Nanobody mutants against a Pseudomonas Fe-S metabolism protein

The target was the Fe-S metabolism associated domain-containing protein from Pseudomonas.

Target sequence: MTGLTTEAQAALDAFSSANGWEARSRLLLQWATRLPDVETRRDEDRVYGCESQVWVTHKQDGEQHFFRAGSDSRILRGLLAVLLVRANGLTREELAVLDIHDWLGQLGLERQLSASRGNGLRAVVERMRTLAEA

Starting nanobody, numbered sequentially along the chain: QVQLQESGGGLVQAGGSLRLSCAASGSTSNILLTDWDRQAPGKQRELVATITKRGRTFYADSVKGRFTISRDNAKNTVYLQMNSLKPEDTAVYYCNAVVLESNGYSEKYWGQGTQVTVSS

In silico complex, binder last:
């Protein structure tokens, strides 16, 4: 598994072991507590275009990019947690080609992506890519 | 420290055009991106357009095809060309810059805003 960090592999292992979409939904809600949350929900960090409120902050260390995120939706916090586990520590080039749909599919989370949540998560990924393209 | 100054706002008739400028000064080499936001009275601030350090652009759906963001690196100035203006575009327009600080964190700096008023 080239490119999977220990934390991303742990997410894959955990979700692969959950049988069925109800079990995966419960696990996703548990993973919401793992979200590297923003320290403060500043209006300047808001990602607009989502039904739920979402905040994203960015840090760069050398070529690697790191994000924190927050949301008032627990399901979205879970989705953000598994997203950030995969995205954090990546380079600009790796983030540019990261397929969030493929990642969530590997975790068996397709049913948790309503149209509204999918659009919100795409807005977050696009903002993350924008911050990293510097 | 980055300081931003907007200019170019004013009164224009619907269908008209304006070009806003956002001049940056101070430690401008670490600007990662510049956003244009707007805020109409009684409404939440909304993102209008973004240009990154590498020159990639993004637009809100409400302005796609009418607004163009661009940058002149020699002048440290970002522009928002606003065409086919509608009364709904009436707002205070703010530029803001996301700056990579020496501690590795990104921080946002704001201008004071420039008023755009579009009459019917």
């Amino acid at each position: 598994m080239t490119g999977l960090t220990t934390e991303a592999q742990a997410a894959l292992d955990a979700f692969s072991s959950a049988n069925g979409w109800e079990a995966r939904s419960r696990l996703l809600l548990q993973w919401a507590t793992r979200l590297p949350d923003v320290e403060t929900r500043r209006d300047e960090d808001r990602v607009y275009g989502c039904e739920s409120q979402v905040w994203v902050t960015h840090k760069q260390d050398g070529e690697q990019h790191f994000f924190r995120a927050g949301s008032d939706s627990r399901i979205l916090r879970g989705l953000l947690a598994v997203l950030l586990v995969r995205a954090n520590g990546l380079t600009r080039e790796e983030l540019a080609v990261l397929d969030i749909h493929d990642w969530l599919g590997q975790l068996g989370l397709e049913r948790q992506l309503s149209a509204s949540r999918g659009n919100g998560l795409r807005a977050v990924v696009e903002r993350m890519r924008t911050l990293a393209e510097a | 420290q980055v300081q931003l100054q907007e200019s170019g706002g004013g009164l224009v008739q619907a269908g008209g055009s304006l070009r806003l400028s956002c001049a940056a000064s101070g430690s401008t080499s670490n600007i990662l991106l510049t956003d244009w936001d707007r805020q109409a009275p009684g409404k939440q601030r909304e993102l209008v357009a973004t240009i990154t350090k590498r020159g990639r652009t993004f637009y809100a759906d409400s302005v796609k095809g009418r607004f163009t963001i661009s940058r002149d690196n020699a002048k440290n100035t970002v522009y928002l060309q606003m065409n086919s203006l509608k009364p709904e575009d009436t707002a205070v327009y703010y530029c803001n810059a996301v700056v990579l600080e020496s501690n590795g964190y990104s921080e946002k700096y704001w201008g004071q805003g420039t008023q755009v008023t579009v009459s019917s």

All structures and binding effects here came from computation, and none was measured.

1. The first mutant carried arginine in place of Lys53 and isoleucine in place of Phe58, both in CDR2, and tryptophan in place of Tyr105 in CDR3. Its predicted affinity rose. Tyr105 had rested on target Lys59, whereas the larger indole also reached His58 and Arg68. Ile58 lay against target Thr130 where phenylalanine had met Glu126, and Arg53 only grazed target Ala134, against which lysine had packed. Elsewhere, binder Arg45 gained a salt bridge to target Asp43 and contact with Tyr48, binder Val98 met target Leu131, and binder Thr52 eased off Thr130. The broader aromatic contact was a plausible cause, though no swap was isolated. This mutant became the parent.

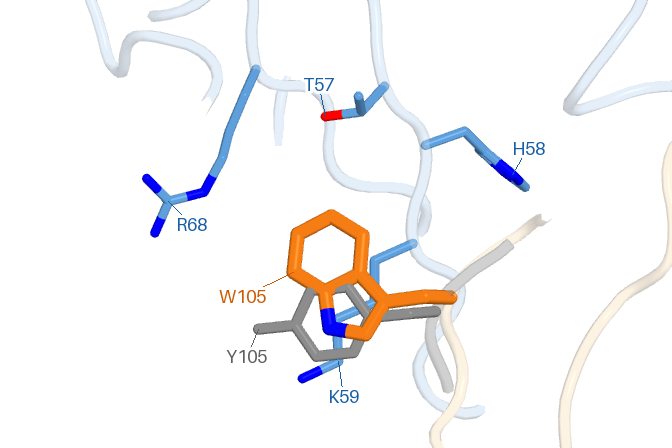
Tryptophan (orange) in place of Tyr105 (gray), with target Thr57, His58, Lys59 and Arg68 in blue. The close-ups each come from a single predicted structure, whose polar contacts are dashed; the text goes by what most predictions agree on, which may be fewer bonds.

2. Putting asparagine in place of Thr52, tyrosine in place of Ile58 and asparagine in place of Leu100 was predicted to compromise affinity severely. No reliable bound structure emerged. In the parent, Thr52 had brushed target Thr130 and Glu133, Ile58 had rested on Thr130, and Leu100 in CDR3 had leaned on target Gln60. More polar groups may have fitted these spots poorly, but their effects could not be separated. The parent was kept.

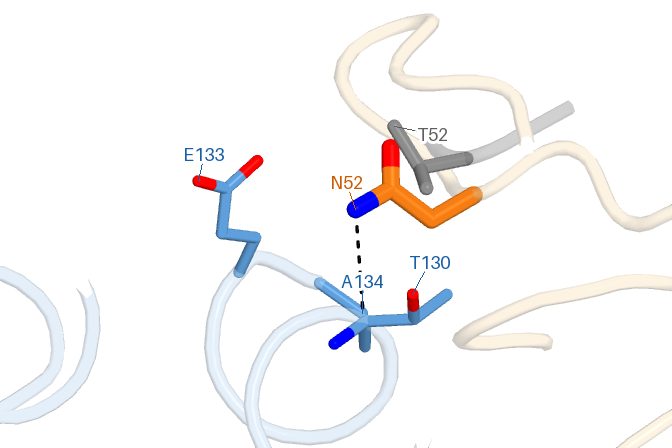
Asparagine in place of Thr52, with target Thr130, Glu133 and Ala134.

3. Taken as a whole, the mutant with valine in place of Thr50 (CDR2) and threonine in place of Ser106 (CDR3) was expected to bind far less tightly than the parent. Its position on the target was unresolved. Thr50 had only skimmed target Arg127 and Thr130, while Ser106 had hydrogen-bonded to target His58 through both backbone and side chain. One swap removed a hydroxyl and the other added a methyl, and the contacts did not explain so large a loss. The parent stayed.

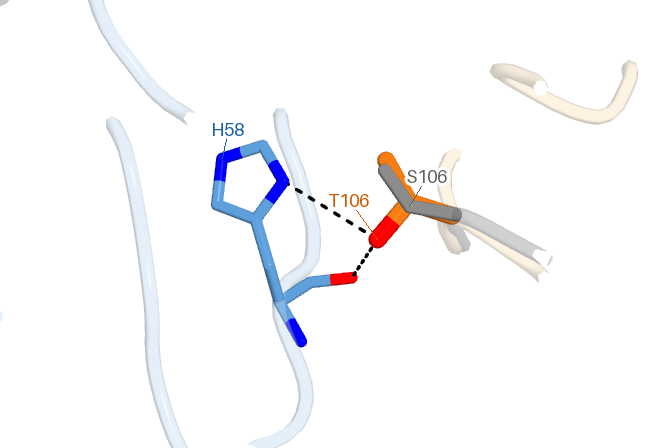
Threonine in place of Ser106, with target His58.

4. The mutant with alanine in place of Ile58, arginine in place of Trp105 and threonine in place of Ser106 bound far worse, by prediction, and was dropped. It had no dependable placement. Alanine probably gave up the packing on target Thr130, and arginine would have brought positive charge to where the indole had lain against target Lys59 and Arg68. The swap at 106, shared with the previous mutant, could also have contributed.

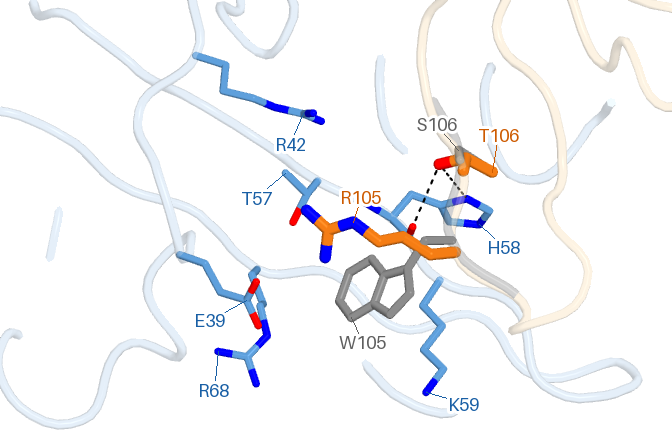
Arginine in place of Trp105 and threonine in place of Ser106, with target residues including His58, Lys59 and Arg68.

5. When the binder carried threonine in place of both Leu100 and Ser106, its predicted affinity rose. Thr100 made no lasting contact where leucine had met target Gln60. Thr106 kept the backbone pairing and packing with His58, on a target strand, and its other hydrogen bond now went to that residue's backbone. The binder shifted, bringing Trp105 onto target Thr57, and Thr52 and Arg54 onto target Ala134. Binder Leu33 left target Thr130 and Leu131, and binder Arg45 lost its salt bridge. Since Thr106 had twice fared badly alongside Leu100, the smaller residue at 100 may have let the loop accommodate it, although those mutants had other swaps too. This became the parent.

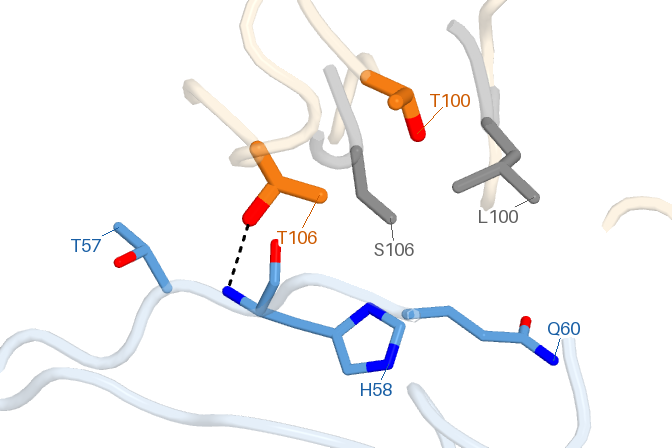
Threonine in place of both Ser106 and Leu100, with target Thr57, His58 and Gln60.

6. Aspartate in place of Trp105, with serine in place of Thr106, sharply reduced computed affinity. The indole had spread across target Thr57, His58, Lys59, Phe66, Phe67 and Arg68, while aspartate made only a salt bridge to Lys59. Ser106 still paired with target His58. The binder moved, its Leu33 reaching target Leu131 and its Arg45 hydrogen-bonding to target Asp43 and Tyr48. The likeliest reading was that a charge pair could not replace broad packing across the strands. The parent was retained.

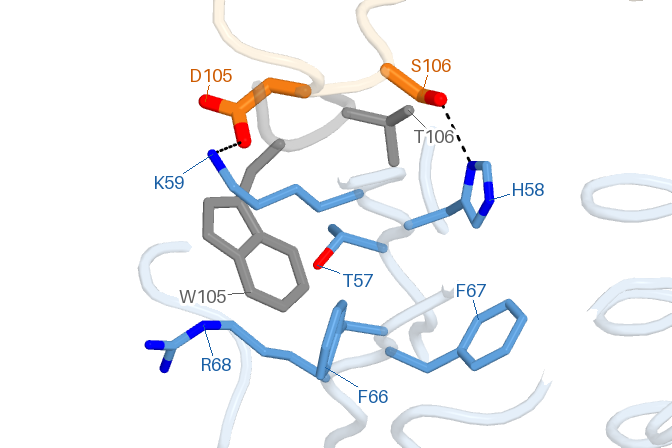
Aspartate in place of Trp105 and serine in place of Thr106, with target Thr57 to Lys59 and Phe66 to Arg68.

7. Taken together, valine in place of Thr50, lysine in place of Arg56 (CDR2) and aspartate in place of Asn103 (CDR3) gave a mutant expected to bind about as tightly as the parent. Lys56 preserved the salt bridge to target Glu133, Val50 grazed target Arg127 and Thr130, and position 103 still only brushed target Lys59. Val50 and Thr106 coexisted here without the loss seen in mutant 3, so that loss apparently depended on context, perhaps on Leu100. The swaps were not adopted.

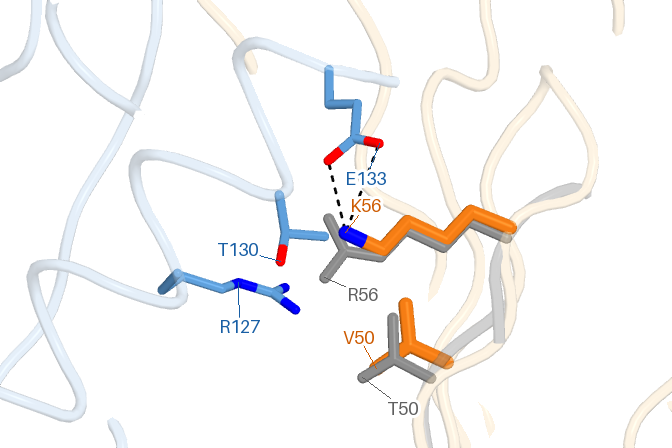
Lysine in place of Arg56 and valine in place of Thr50, with target Arg127, Thr130 and Glu133.

8. The mutant with aspartate in place of both Asn103 and Trp105, and serine in place of Thr106, bound far worse in the prediction. No trustworthy complex formed. It repeated the swaps of mutant 6, and a further negative charge near target Lys59 apparently could not make up for the missing indole. The parent stood.

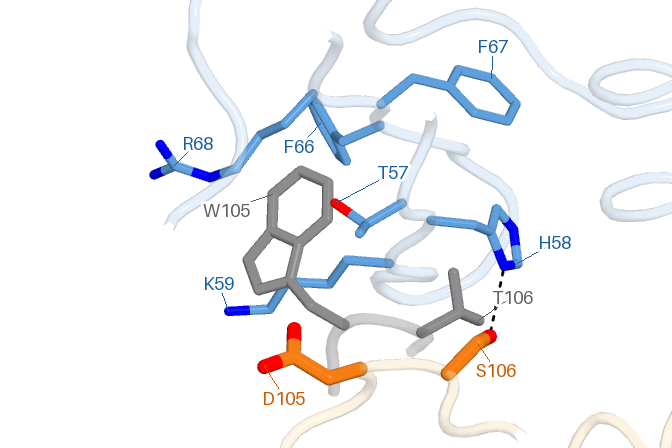
Aspartate in place of Trp105 and serine in place of Thr106, with target residues including His58, Lys59, Phe66 and Arg68.

9. With lysine in place of Arg56 and alanine in place of Val98 (CDR3), predicted affinity held steady. Lysine again bridged to target Glu133, suggesting that either positive side chain served. Val98 had only lightly touched target Arg127 and Leu131, and alanine still grazed Leu131, so there was probably little packing to lose. The parent was unchanged.

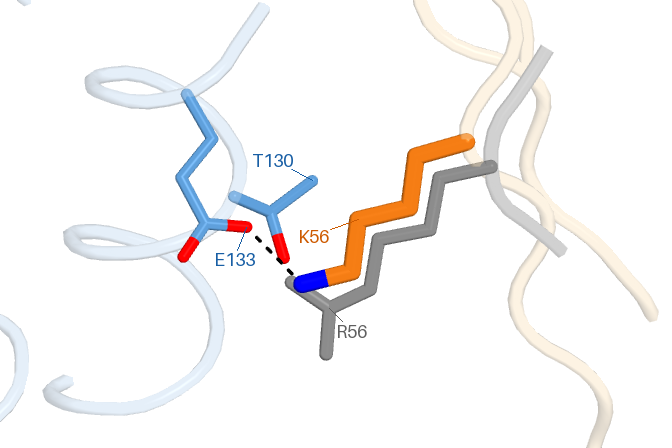
Lysine in place of Arg56, with target Thr130 and Glu133.

10. Valine in place of Thr50, lysine in place of Arg56 and glutamine in place of Glu101 (CDR3) were predicted to spare affinity. Val50 and Lys56 behaved as in mutant 7. Neither residue at 101 held any steady contact with the target, which may be why removing the charge mattered little. Nothing was carried forward.

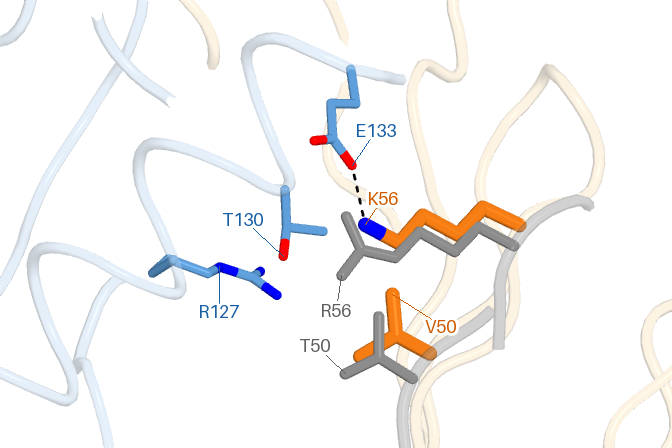
Lysine in place of Arg56 and valine in place of Thr50, shown with target Arg127, Thr130 and Glu133.

11. As a pair, phenylalanine in place of Leu32 (CDR1) and lysine in place of Arg56 were expected to make binding far weaker than the parent's. The mutant could not be placed reliably and was set aside. Lys56 had been tolerated repeatedly, so suspicion fell on position 32. Leucine had packed against Ala134 at the end of the target chain, where a rigid ring may not have fitted.

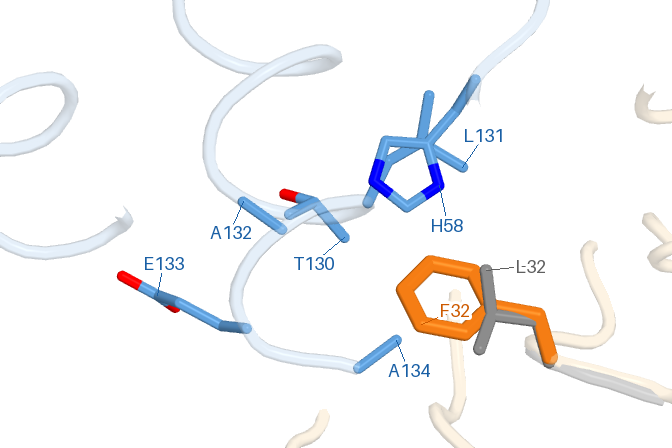
Phenylalanine in place of Leu32, laid onto the parent's pose, with target His58 and Thr130 to Ala134.

12. The mutant with alanine in place of Leu32, valine in place of Thr106 and aspartate in place of Glu107 (CDR3) bound far worse, as modelled. Its binding mode was uncertain. Alanine may have been too short to reach target Ala134, and valine lacked a hydroxyl to offer the backbone of target His58. Aspartate kept the negative charge that had sat near target Asp45. No swap could be singled out, and the parent remained.

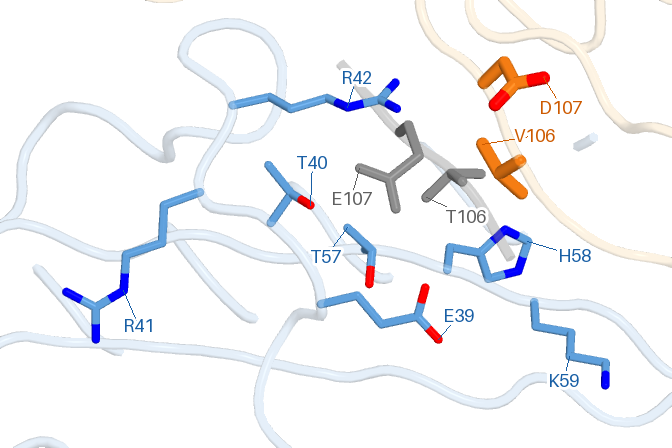
Valine in place of Thr106 and aspartate in place of Glu107, with target Glu39 to Arg42 and Thr57 to Lys59.

13. When the binder carried aspartate in place of Leu33 (CDR1), methionine in place of Trp105 and arginine in place of Tyr109 (CDR3), its predicted affinity fell steeply. No clear docking position was found. Leu33 had lain against target Arg127, and offering an opposite charge there did not rescue the mutant. Methionine lacked the indole's flat face, and Arg109 may have repelled target Arg42, which tyrosine had grazed. The parent was kept.

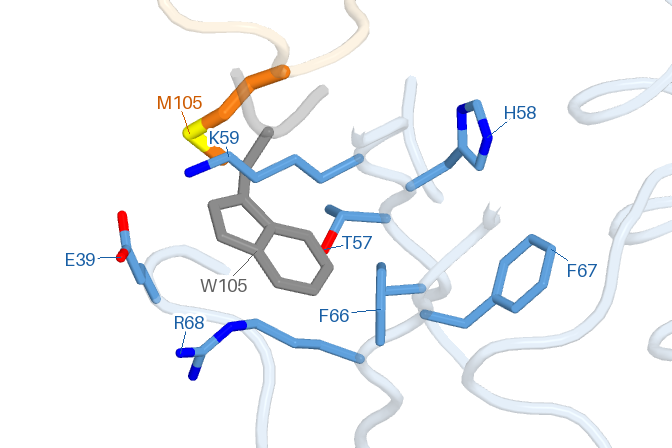
Methionine in place of Trp105, with target Glu39, Thr57 to Lys59 and Phe66 to Arg68.

14. Leucine in place of both Thr106 and Lys108, in CDR3, greatly compromised computed affinity. The bound arrangement was undefined. Lys108 had sat near the like charge of target Arg127, but any relief from removing it was outweighed. A bulkier residue without a hydroxyl at 106 may have upset the pairing with target His58, though either swap could have been responsible. The parent stayed.

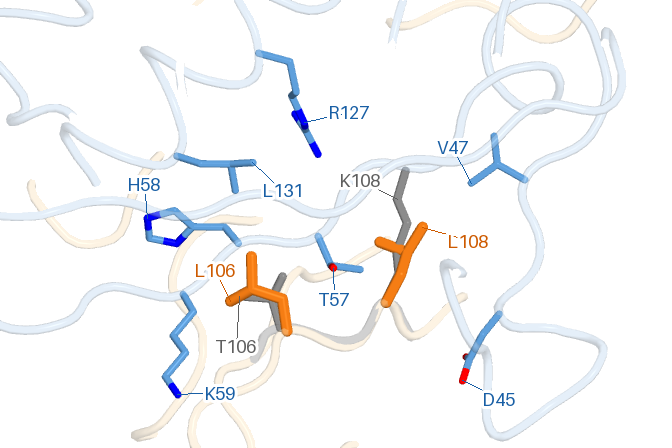
Leucine in place of both Thr106 and Lys108, laid onto the parent's pose, with target residues including Asp45, His58 and Arg127.

15. Taken as a whole, the mutant with tyrosine in place of Leu32 and glycine in place of Tyr109 was expected to bind far less tightly than the parent. It found no convincing position and was discarded. As in mutant 11, a ring may have fitted poorly by target Ala134. Tyr109 had scarcely met target Arg42, but glycine could have loosened CDR3 itself.

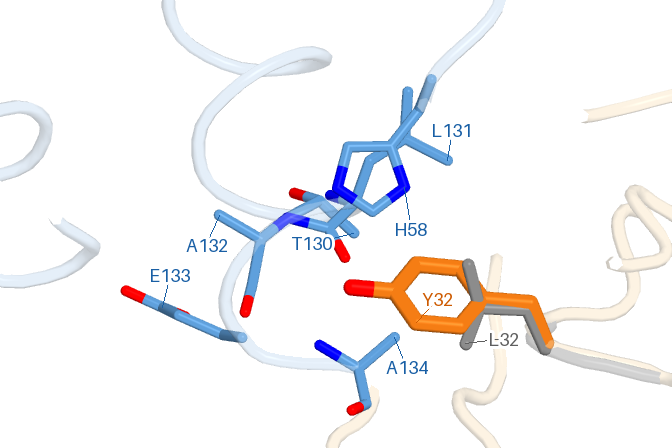
Tyrosine in place of Leu32, laid onto the parent's pose, with target His58 and Thr130 to Ala134.

16. The mutant with lysine in place of Arg56, glutamine in place of Glu101 and aspartate in place of Asn103 bound about equally, by prediction. The salt bridge to target Glu133 survived, Gln101 had no stable partner, and Asp103 only skimmed target Lys59. These near-identical contacts fitted the unchanged outcome, and the parent was retained.

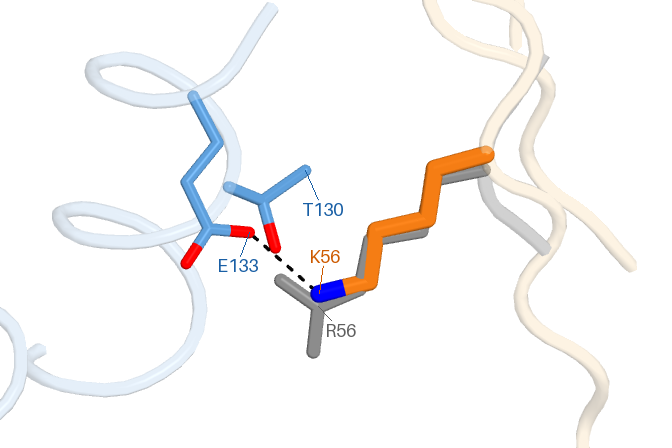
Lysine in place of Arg56, shown with target Thr130 and Glu133.

The best design overall was mutant 5, which differed from the start by Arg53, Ile58, Thr100, Trp105 and Thr106. It was predicted to bind far better than the starting nanobody, though its modelled interface was only moderately certain.

Final sequence: QVQLQESGGGLVQAGGSLRLSCAASGSTSNILLTDWDRQAPGKQRELVATITRRGRTIYADSVKGRFTISRDNAKNTVYLQMNSLKPEDTAVYYCNAVVTESNGWTEKYWGQGTQVTVSS

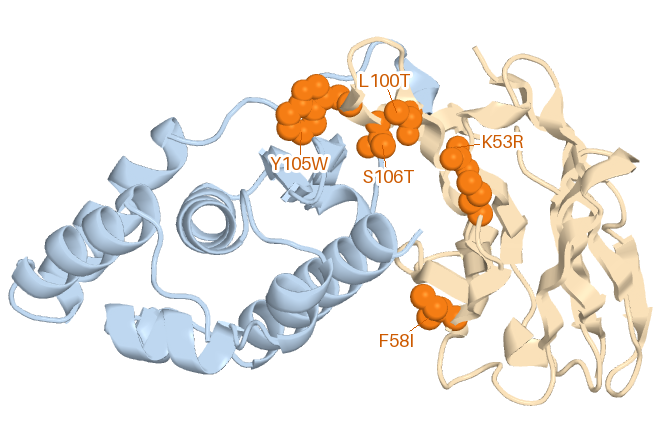
The final complex, with the target pale blue, the binder pale orange and the side chains that differ from the start as orange spheres.

The predictions favored a CDR3 that lay along the target's strands. Its main features were a broad aromatic at 105, covering target Thr57 to Lys59 and Phe66 to Arg68, and a small hydroxyl-bearing residue at 106, paired with target His58. Threonine at 106 came out ahead only together with Thr100. On the target's last helix and chain end, the favored binder set Leu32 against Ala134, Leu33 and the negative Asp35 against Arg127, Ile58 against Thr130, and arginine or lysine at 56 against Glu133. In that design, binder positions 50, 98, 101 and 103 tolerated the modest swaps tried.

The predictions argued against aspartate, arginine or methionine at 105, valine or leucine at 106, aromatic rings or alanine at 32, and replacing Tyr109. Each of these came with other swaps, so the most persuasive warnings were the recurring ones, above all against giving up Trp105 or Leu32.